The target was an RES domain-containing protein from Alphaproteobacteria.

Target sequence: MAKVWDEISGRFYRVLFEADRSVVLDGAKSPEGRFHHDGQPALYLSPSAEWAARAIDVYRRAGDPPRSTVPLKVDRAKIVDLRKASHCAALSINAEDAAIPWRPQRSRGDRADSWKLAEVVRASDADGMIYTARSARERWHLVLFRWNGSGGPTVAVTDLPAID

Starting nanobody, numbered sequentially along the chain: QVQLVESGGGLVQSGDSLRLSCTASGRSLSDLEMGWYRQAPGKRRELVADIFNDGNTEYADSVKGRFTISRDNTKDTVYLQMNSLKPEDTAVYYCNAESELDPDAYWGKGTQVTVSS

Predicted structure:
């Protein structure tokens, strides 16, 4: 019987504006993202401080508010790993749907294929999923759909130094 | 500091062409999904054109056949060639990159395109 998820604990990094650091555990503020819409909770995390720093470099503009990369400890997250065919098969999902550009679909008024994939994972016993960057398969990230509630994974700010 | 800067907007007449540029200083754009967006007065910001690191492109239906997005990695610049402009193309145009990690976007000043009839 194919496993649906792996249990993951470890250190992860969230990038956010410095002004929002006090609410680092609230998740994404935008109403829509790659794997969330309409107020659905989503916490996007990187396993690598270097990959997190790379992700902010593309946003810098004149007048940009400062950002922080905040280290977090994740404990006992049940994770569908989209890199693993067995996890995808167990949920009848196509991992390539996570890579279909969601912004063009939304511009046309369509539901994003990455949202449909995320809805299957949200409806399962898993707390989130691992996905890869569309531009570089060696980079992977974690998105949590639930945390710090009853029965879910815990996420806490660690005392490790943040990367600016 | 690294900055994305839009340029090339202006006032033109219906049927004219313009080319917008989105240039990064201090970093490569070659591995990024880059997009052009626009926001007309009183309307939501919408994606106009998108280009991926493999060179594939996507367009809003309203601009297909008239607009072309392209990338010159030697100049760290993404272009939007806008042909057969219409008054409804009037908007502030923005370029931006999708972050592989952070879904929240910061939008700069953009560049104004005004198309008179």
């Amino acid at each position: 019987m194919a496993k649906v998820w792996d249990e993951i604990s470890g250190r992860f990094y969230r990038v956010l504006f410095e002004a929002d650091r006090s609410v680092v555990l609230d998740g994404a503020k935008s109403p829509e993202g790659r794997f969330h819409h309409d107020g659905q909770p989503a916490l996007y995390l990187s396993p690598s401080a270097e990959w997190a720093a790379r992700a902010i470099d593309v946003y810098r503009r004149a007048g940009d508010p400062p950002r922080s990369t905040v280290p977090l400890k994740v404990d006992r997250a049940k994770i569908v790993d989209l890199r693993k065919a067995s996890h995808c098969a167990a949920l009848s999902i196509n991992a390539e749907d996570a890579a279909i550009p969601w912004r063009p679909q939304r511009s046309r008024g369509d539901r994003a294929d990455s949202w449909k994939l995320a809805e299957v994972v949200r409806a399962s016993d898993a707390d989130g999923m691992i996905y890869t960057a569309r531009s570089a398969r060696e980079r992977w990230h974690l998105v949590l759909f639930r945390w710090n509630g009853s029965g879910g994974p815990t996420v806490a700010v660690t005392d490790l130094p943040a990367i600016d | 500091q690294v900055q994305l800067v839009e340029s090339g907007g202006g006032l033109v007449q219906s049927g004219d062409s313009l080319r917008l540029s989105c240039t990064a200083s201090g970093r490569s754009l070659s591995d990024l999904e880059m997009g052009w967006y626009r926001q007309a007065p009183g309307k939501r910001r919408e994606l106009v054109a998108d280009i991926f690191n493999d060179g594939n492109t996507e367009y809003a239906d309203s601009v297909k056949g008239r607009f072309t997005i392209s990338r010159d990695n030697t100049k760290d610049t993404v272009y939007l060639q806008m042909n057969s402009l219409k008054p409804e193309d009037t908007a502030v145009y923005y370029c931006n990159a999708e972050s592989e990690l952070d879904p929240d976007a910061y939008w700069g000043k953009g560049t104004q395109v005004t198309v008179s009839s």

All structures and binding effects described here were computed, not measured.

## Candidate 1

The starting design, the first template, received A97→E and S99→N in CDR3. A97 had contacted target V58, and S99 had lain against target Y59 with a backbone hydrogen bond. The candidate came out behind in the prediction. It could not be placed reliably, perhaps because larger polar side chains fitted this hydrophobic patch poorly.

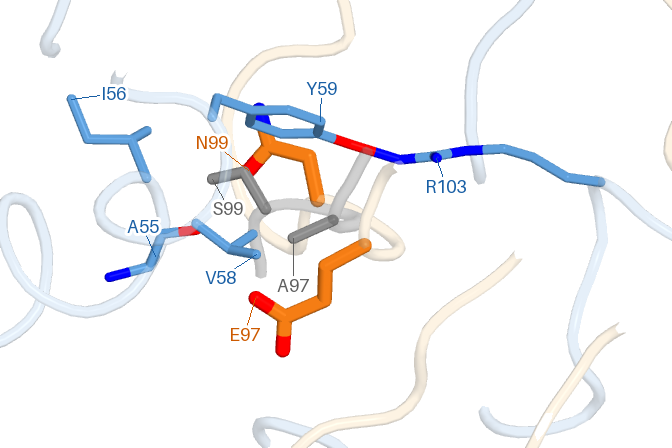
A97→E and S99→N near target V58 and Y59, with old side chains gray, new ones orange and target residues blue. Only one of the repeated predictions is pictured each time, with dashes for its possible hydrogen bonds; the description keeps to bonds found in a majority of the models.

## Candidate 2

E100→N and L101→T altered CDR3. E100 had formed a salt bridge with target R139 and hydrogen bonds with Y131 and H141, while L101 had nestled among target Y44, L45, S46, A52, A55 and H141. Predicted affinity was far lower. No dependable binding mode emerged; lost charge, lost hydrophobic bulk or both may have been responsible.

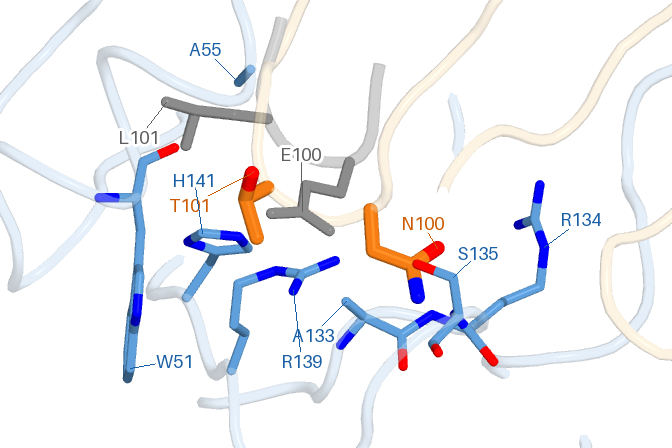
E100→N and L101→T, overlaid on the template's pose, near target A55, R139 and H141.

## Candidate 3

L32→F enlarged a CDR1 side chain that had touched target V58. The mutation was predicted to destabilize the complex. The binder's position was uncertain, leaving no contacts to explain why the ring did not suit this template.

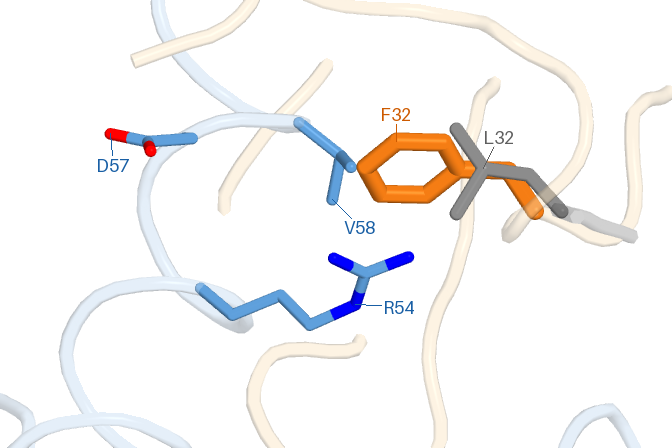
L32→F, overlaid on the template's pose, near target R54, D57 and V58.

## Candidate 4

R27→L in CDR1 was paired with N53→H in CDR2. R27 had rested against target D57, and N53 had hydrogen-bonded to the backbone of target S135. This was expected to be a much weaker binder. Without a reliable model of the complex, neither mutation could be singled out.

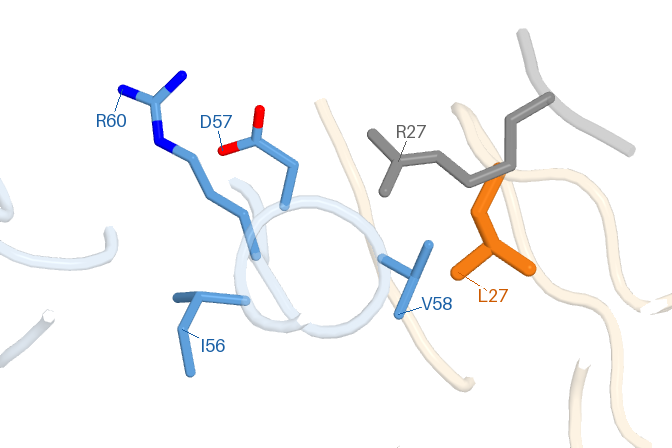
R27→L near target I56, D57, V58 and R60.

## Candidate 5

L32→R put a charge in place of the leucine beside target V58. Predicted affinity was essentially unchanged, and the template stayed. R32 kept that contact and hydrogen-bonded to the backbone of target R54, but repulsion from nearby target R139 may have cancelled any gain.

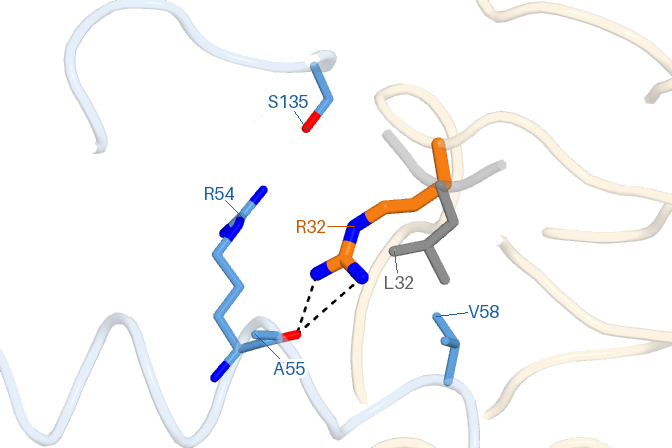
L32→R near target R54, V58 and S135.

## Candidate 6

E98→R reversed a CDR3 charge. The glutamate had hydrogen-bonded to target W102, contacted R103 and formed a salt bridge with R134. The modelled interaction became much weaker. No trustworthy arrangement was found, probably because the new arginine faced arginines on the target.

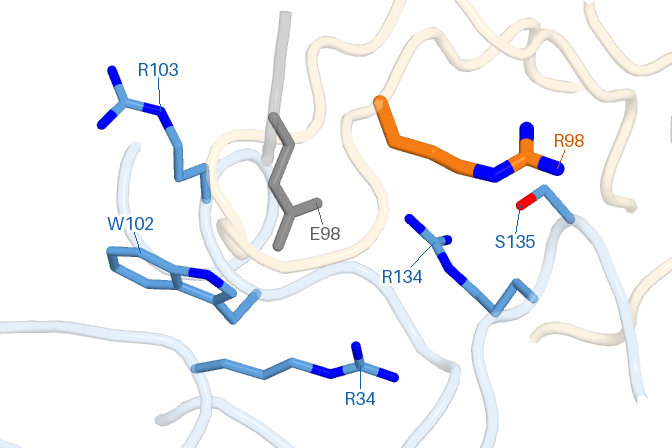
E98→R near target W102, R103 and R134.

## Candidate 7

D31→P replaced a CDR1 aspartate that had a salt bridge to target R54 and a backbone hydrogen bond to S135. The candidate fell far behind in the prediction. Its placement was unresolved, but proline lacks both the charge and a backbone NH, and may also have distorted the loop.

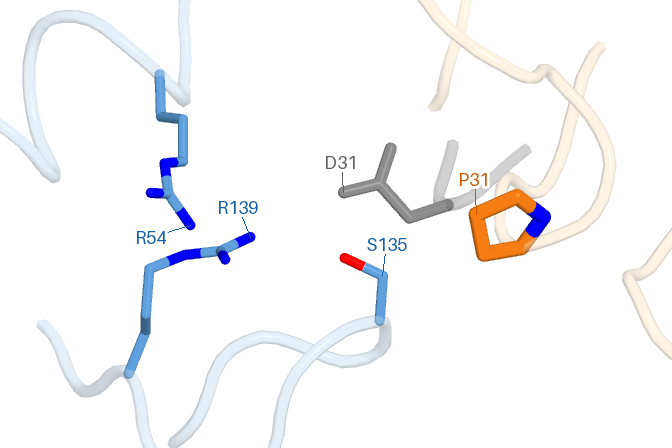
D31→P near target R54, S135 and R139.

## Candidate 8

M34→I in CDR1 accompanied E58→Y in CDR2. M34 had made no lasting target contact, whereas E58 had touched target P104 and formed a salt bridge with R108. Predicted affinity was much higher, and this became the template. Y58 lay against target P104, S107 and R108 and hydrogen-bonded to S107, while I34 only grazed R103. The ring's broader contact plausibly outweighed the lost salt bridge, although neither mutation was tested alone.

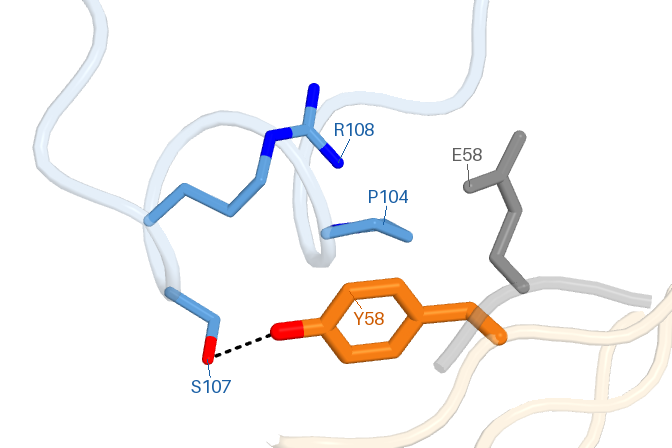
E58→Y near target P104, S107 and R108.

## Candidate 9

E33→W in CDR1 was combined with F52→I in CDR2. E33 had formed salt bridges with target R103 and R134, and F52 had covered target P101 and P104. The pair was predicted to destabilize the complex greatly. W33 touched target P101 and R134 without balancing any charge, I52 retained only P101, and binder Y58 lost target S107 and R108. Any of these losses could have contributed.

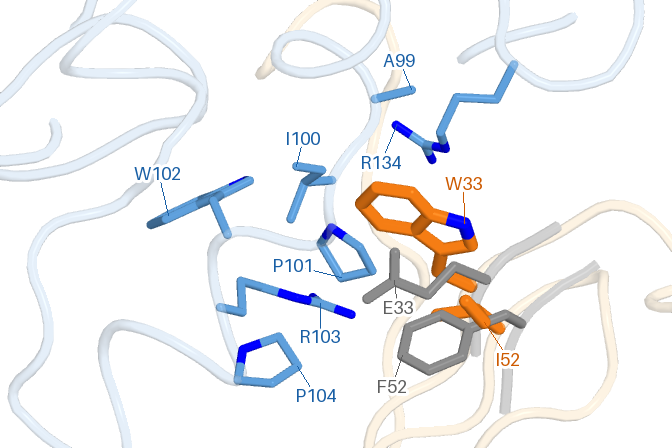
E33→W and F52→I near target P101, R103, P104 and R134.

## Candidate 10

S99→W and E100→W placed adjacent tryptophans in CDR3. S99 had bordered target Y59, and E100 had made polar contacts with target Y131, R139 and H141. A far weaker binder was expected. The model did not settle on a clear complex; crowding or the missing carboxylate were possible causes.

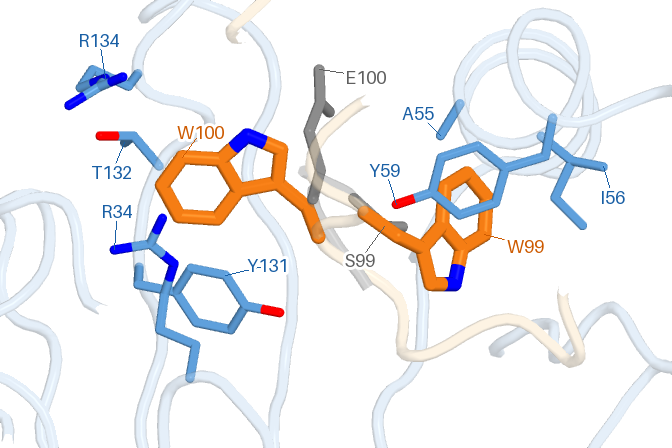
S99→W and E100→W near target Y59, Y131 and R134.

## Candidate 11

R27→W replaced a CDR1 arginine that, in this template, touched target R54 and V58 and hydrogen-bonded to the R54 backbone, close to the positive charges of R54 and R139. The prediction placed the candidate level with the template, which was retained. W27 merely brushed target R54 and D57, and binder D31 lost its salt bridges, possibly offsetting the relief from repulsion.

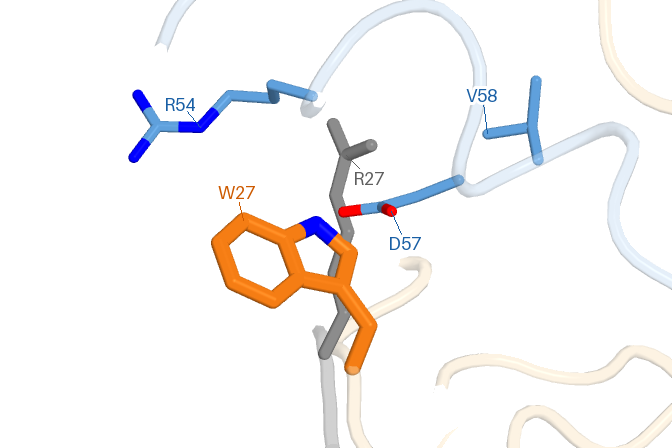
R27→W near target R54, D57 and V58.

## Candidate 12

A105→L lengthened a CDR3 side chain that had contacted target Y59. The modelled interaction became stronger, and the mutation was carried forward. L105 still met Y59, probably covering more of its ring. Elsewhere, binder D31, D50 and E98 gained contacts with target S135, P104 and W102, respectively.

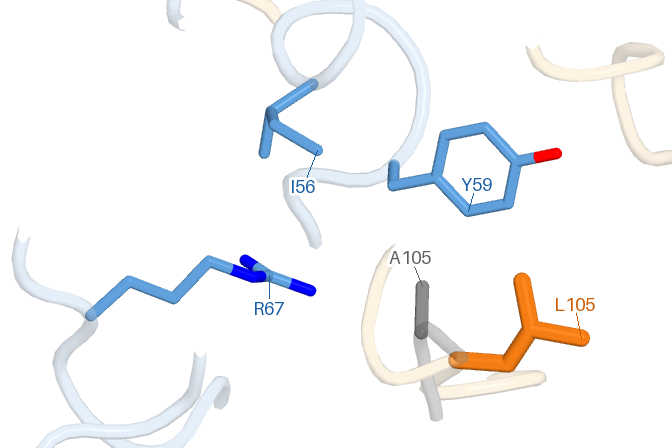
A105→L near target I56, Y59 and R67.

## Candidate 13

D31→V in CDR1 was paired with Y106→L in CDR3. D31 had formed a salt bridge with target R54 and touched S135; Y106 had lain along target R61, G63, D64 and P65. Predicted affinity dropped sharply. V31 kept only S135, while L106 reached target F17 but lost R61 and G63. The missing charge, the missing ring or both probably mattered.

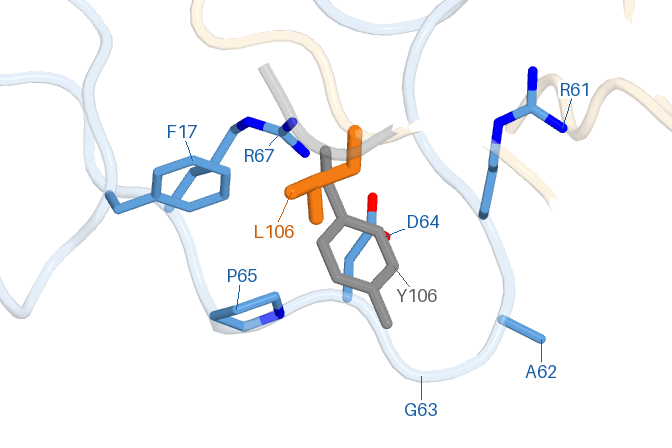
Y106→L near target F17, R61, D64 and P65.

## Candidate 14

Y58→W in CDR2 came with S99→D in CDR3. Y58 had engaged target P104, S107 and R108, and S99 had bordered target Y59. The candidate came out behind the template in the prediction. D99 preserved the serine's contacts, but W58 retained only P104, and binder E100 lost its bonds to target R139 and H141. The lost tyrosine hydrogen bond to S107 was one possible cause.

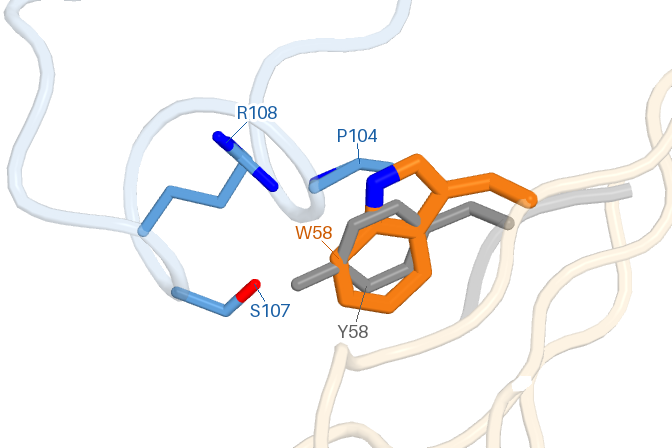
Y58→W near target P104, S107 and R108.

## Candidate 15

L32→F in CDR1 was combined with A97→G in CDR3. Both original residues had touched target V58, and the A97 backbone had hydrogen-bonded to target Y59 and R103. The pair was predicted to stabilize the complex and entered the template. F32 spanned target R54, V58 and S135, G97 made backbone hydrogen bonds with target V58 and R103, and binder L29 and I34 also reached V58. Since L32→F alone had fared worse, glycine may have made room for the ring, although the template had also changed in between.

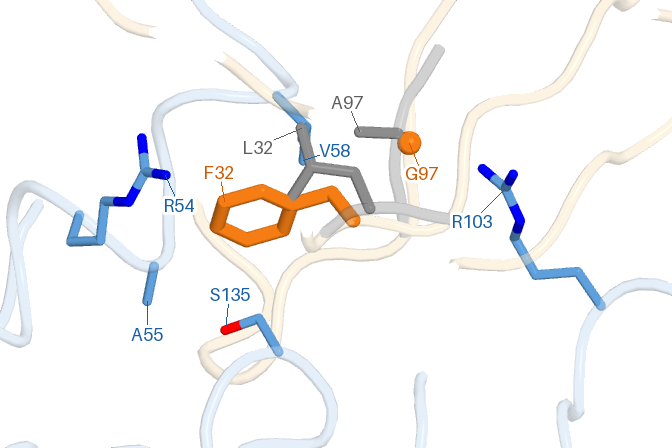
L32→F and A97→G near target R54, V58, R103 and S135.

## Candidate 16

I34→V shortened a CDR1 residue touching target V58, and D50→E lengthened a CDR2 residue that had a salt bridge with target R103. The modelled interaction weakened substantially. V34 made no persistent contact, and E50 only skimmed target R103 and P104, suggesting that side-chain length mattered at one or both sites.

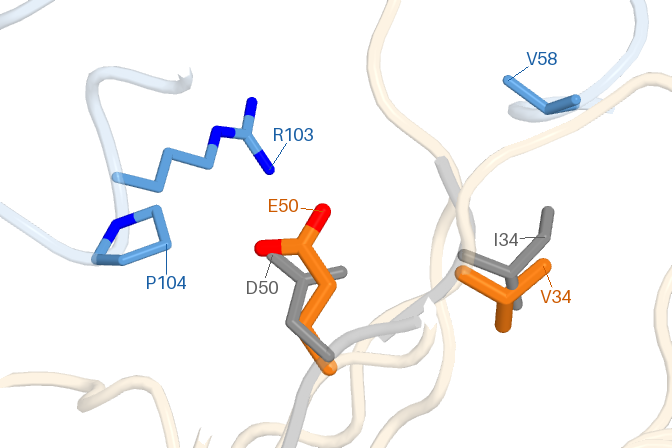
I34→V and D50→E near target V58, R103 and P104.

## Candidate 17

E33→V in CDR1 was paired with Y58→M in CDR2. E33 had bridged target R103 and R134, while Y58 had contacted target P104, S107 and R108. This was expected to be a much weaker binder. Its orientation was uncertain, and losing either the carboxylate or the phenol ring could have accounted for the result.

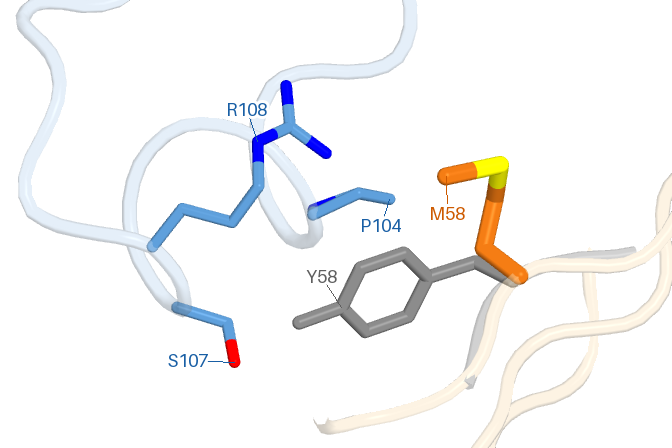
Y58→M, overlaid on the template's pose, near target P104, S107 and R108.

## Final design

Candidate 15 was the best overall, carrying L32→F, M34→I, E58→Y, A97→G and A105→L. Its interface was modelled with confidence, and its predicted affinity was far higher than that of the starting design.

Final sequence: QVQLVESGGGLVQSGDSLRLSCTASGRSLSDFEIGWYRQAPGKRRELVADIFNDGNTYYADSVKGRFTISRDNTKDTVYLQMNSLKPEDTAVYYCNGESELDPDLYWGKGTQVTVSS

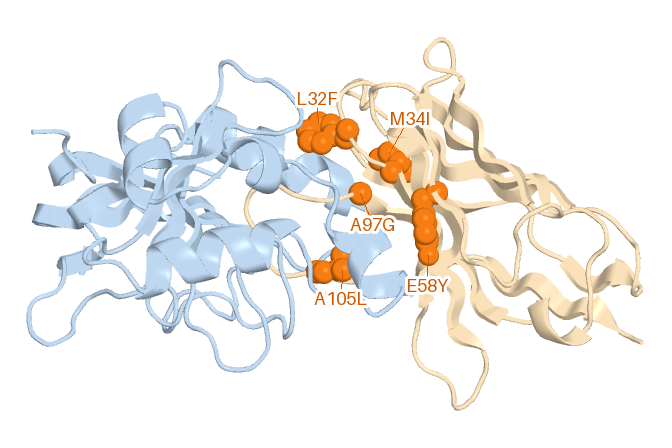
The final complex, with the target pale blue, the binder pale orange and side chains differing from the start as orange spheres.

## What the predictions favored

The predictions favored acidic binder residues facing target R103 and R134: E33, D50 and E98. Binder D31 and E100 also appeared worth keeping, although their salt bridges varied between models.

Hydrophobic contacts carried much of the remaining interface. Binder F32 and I34 met target V58 alongside the small G97, L105 covered target Y59, and L101 sat among target Y44, A52, A55 and H141. Aromatic rings were preferred at binder F52 and Y58, over the target's P101–R108 stretch, and at Y106, along its R61–P65 loop. Many of these preferences rested on paired mutations and were therefore tentative.

The clearest changes to avoid were charge reversal at binder position 98 and proline at 31. Candidates that removed the acid at 33 or 100, enlarged S99 or replaced Y58 also fell behind in the prediction. Binder positions 27 and 32 allowed some variation, but phenylalanine at 32 was favored only in the later template, together with G97.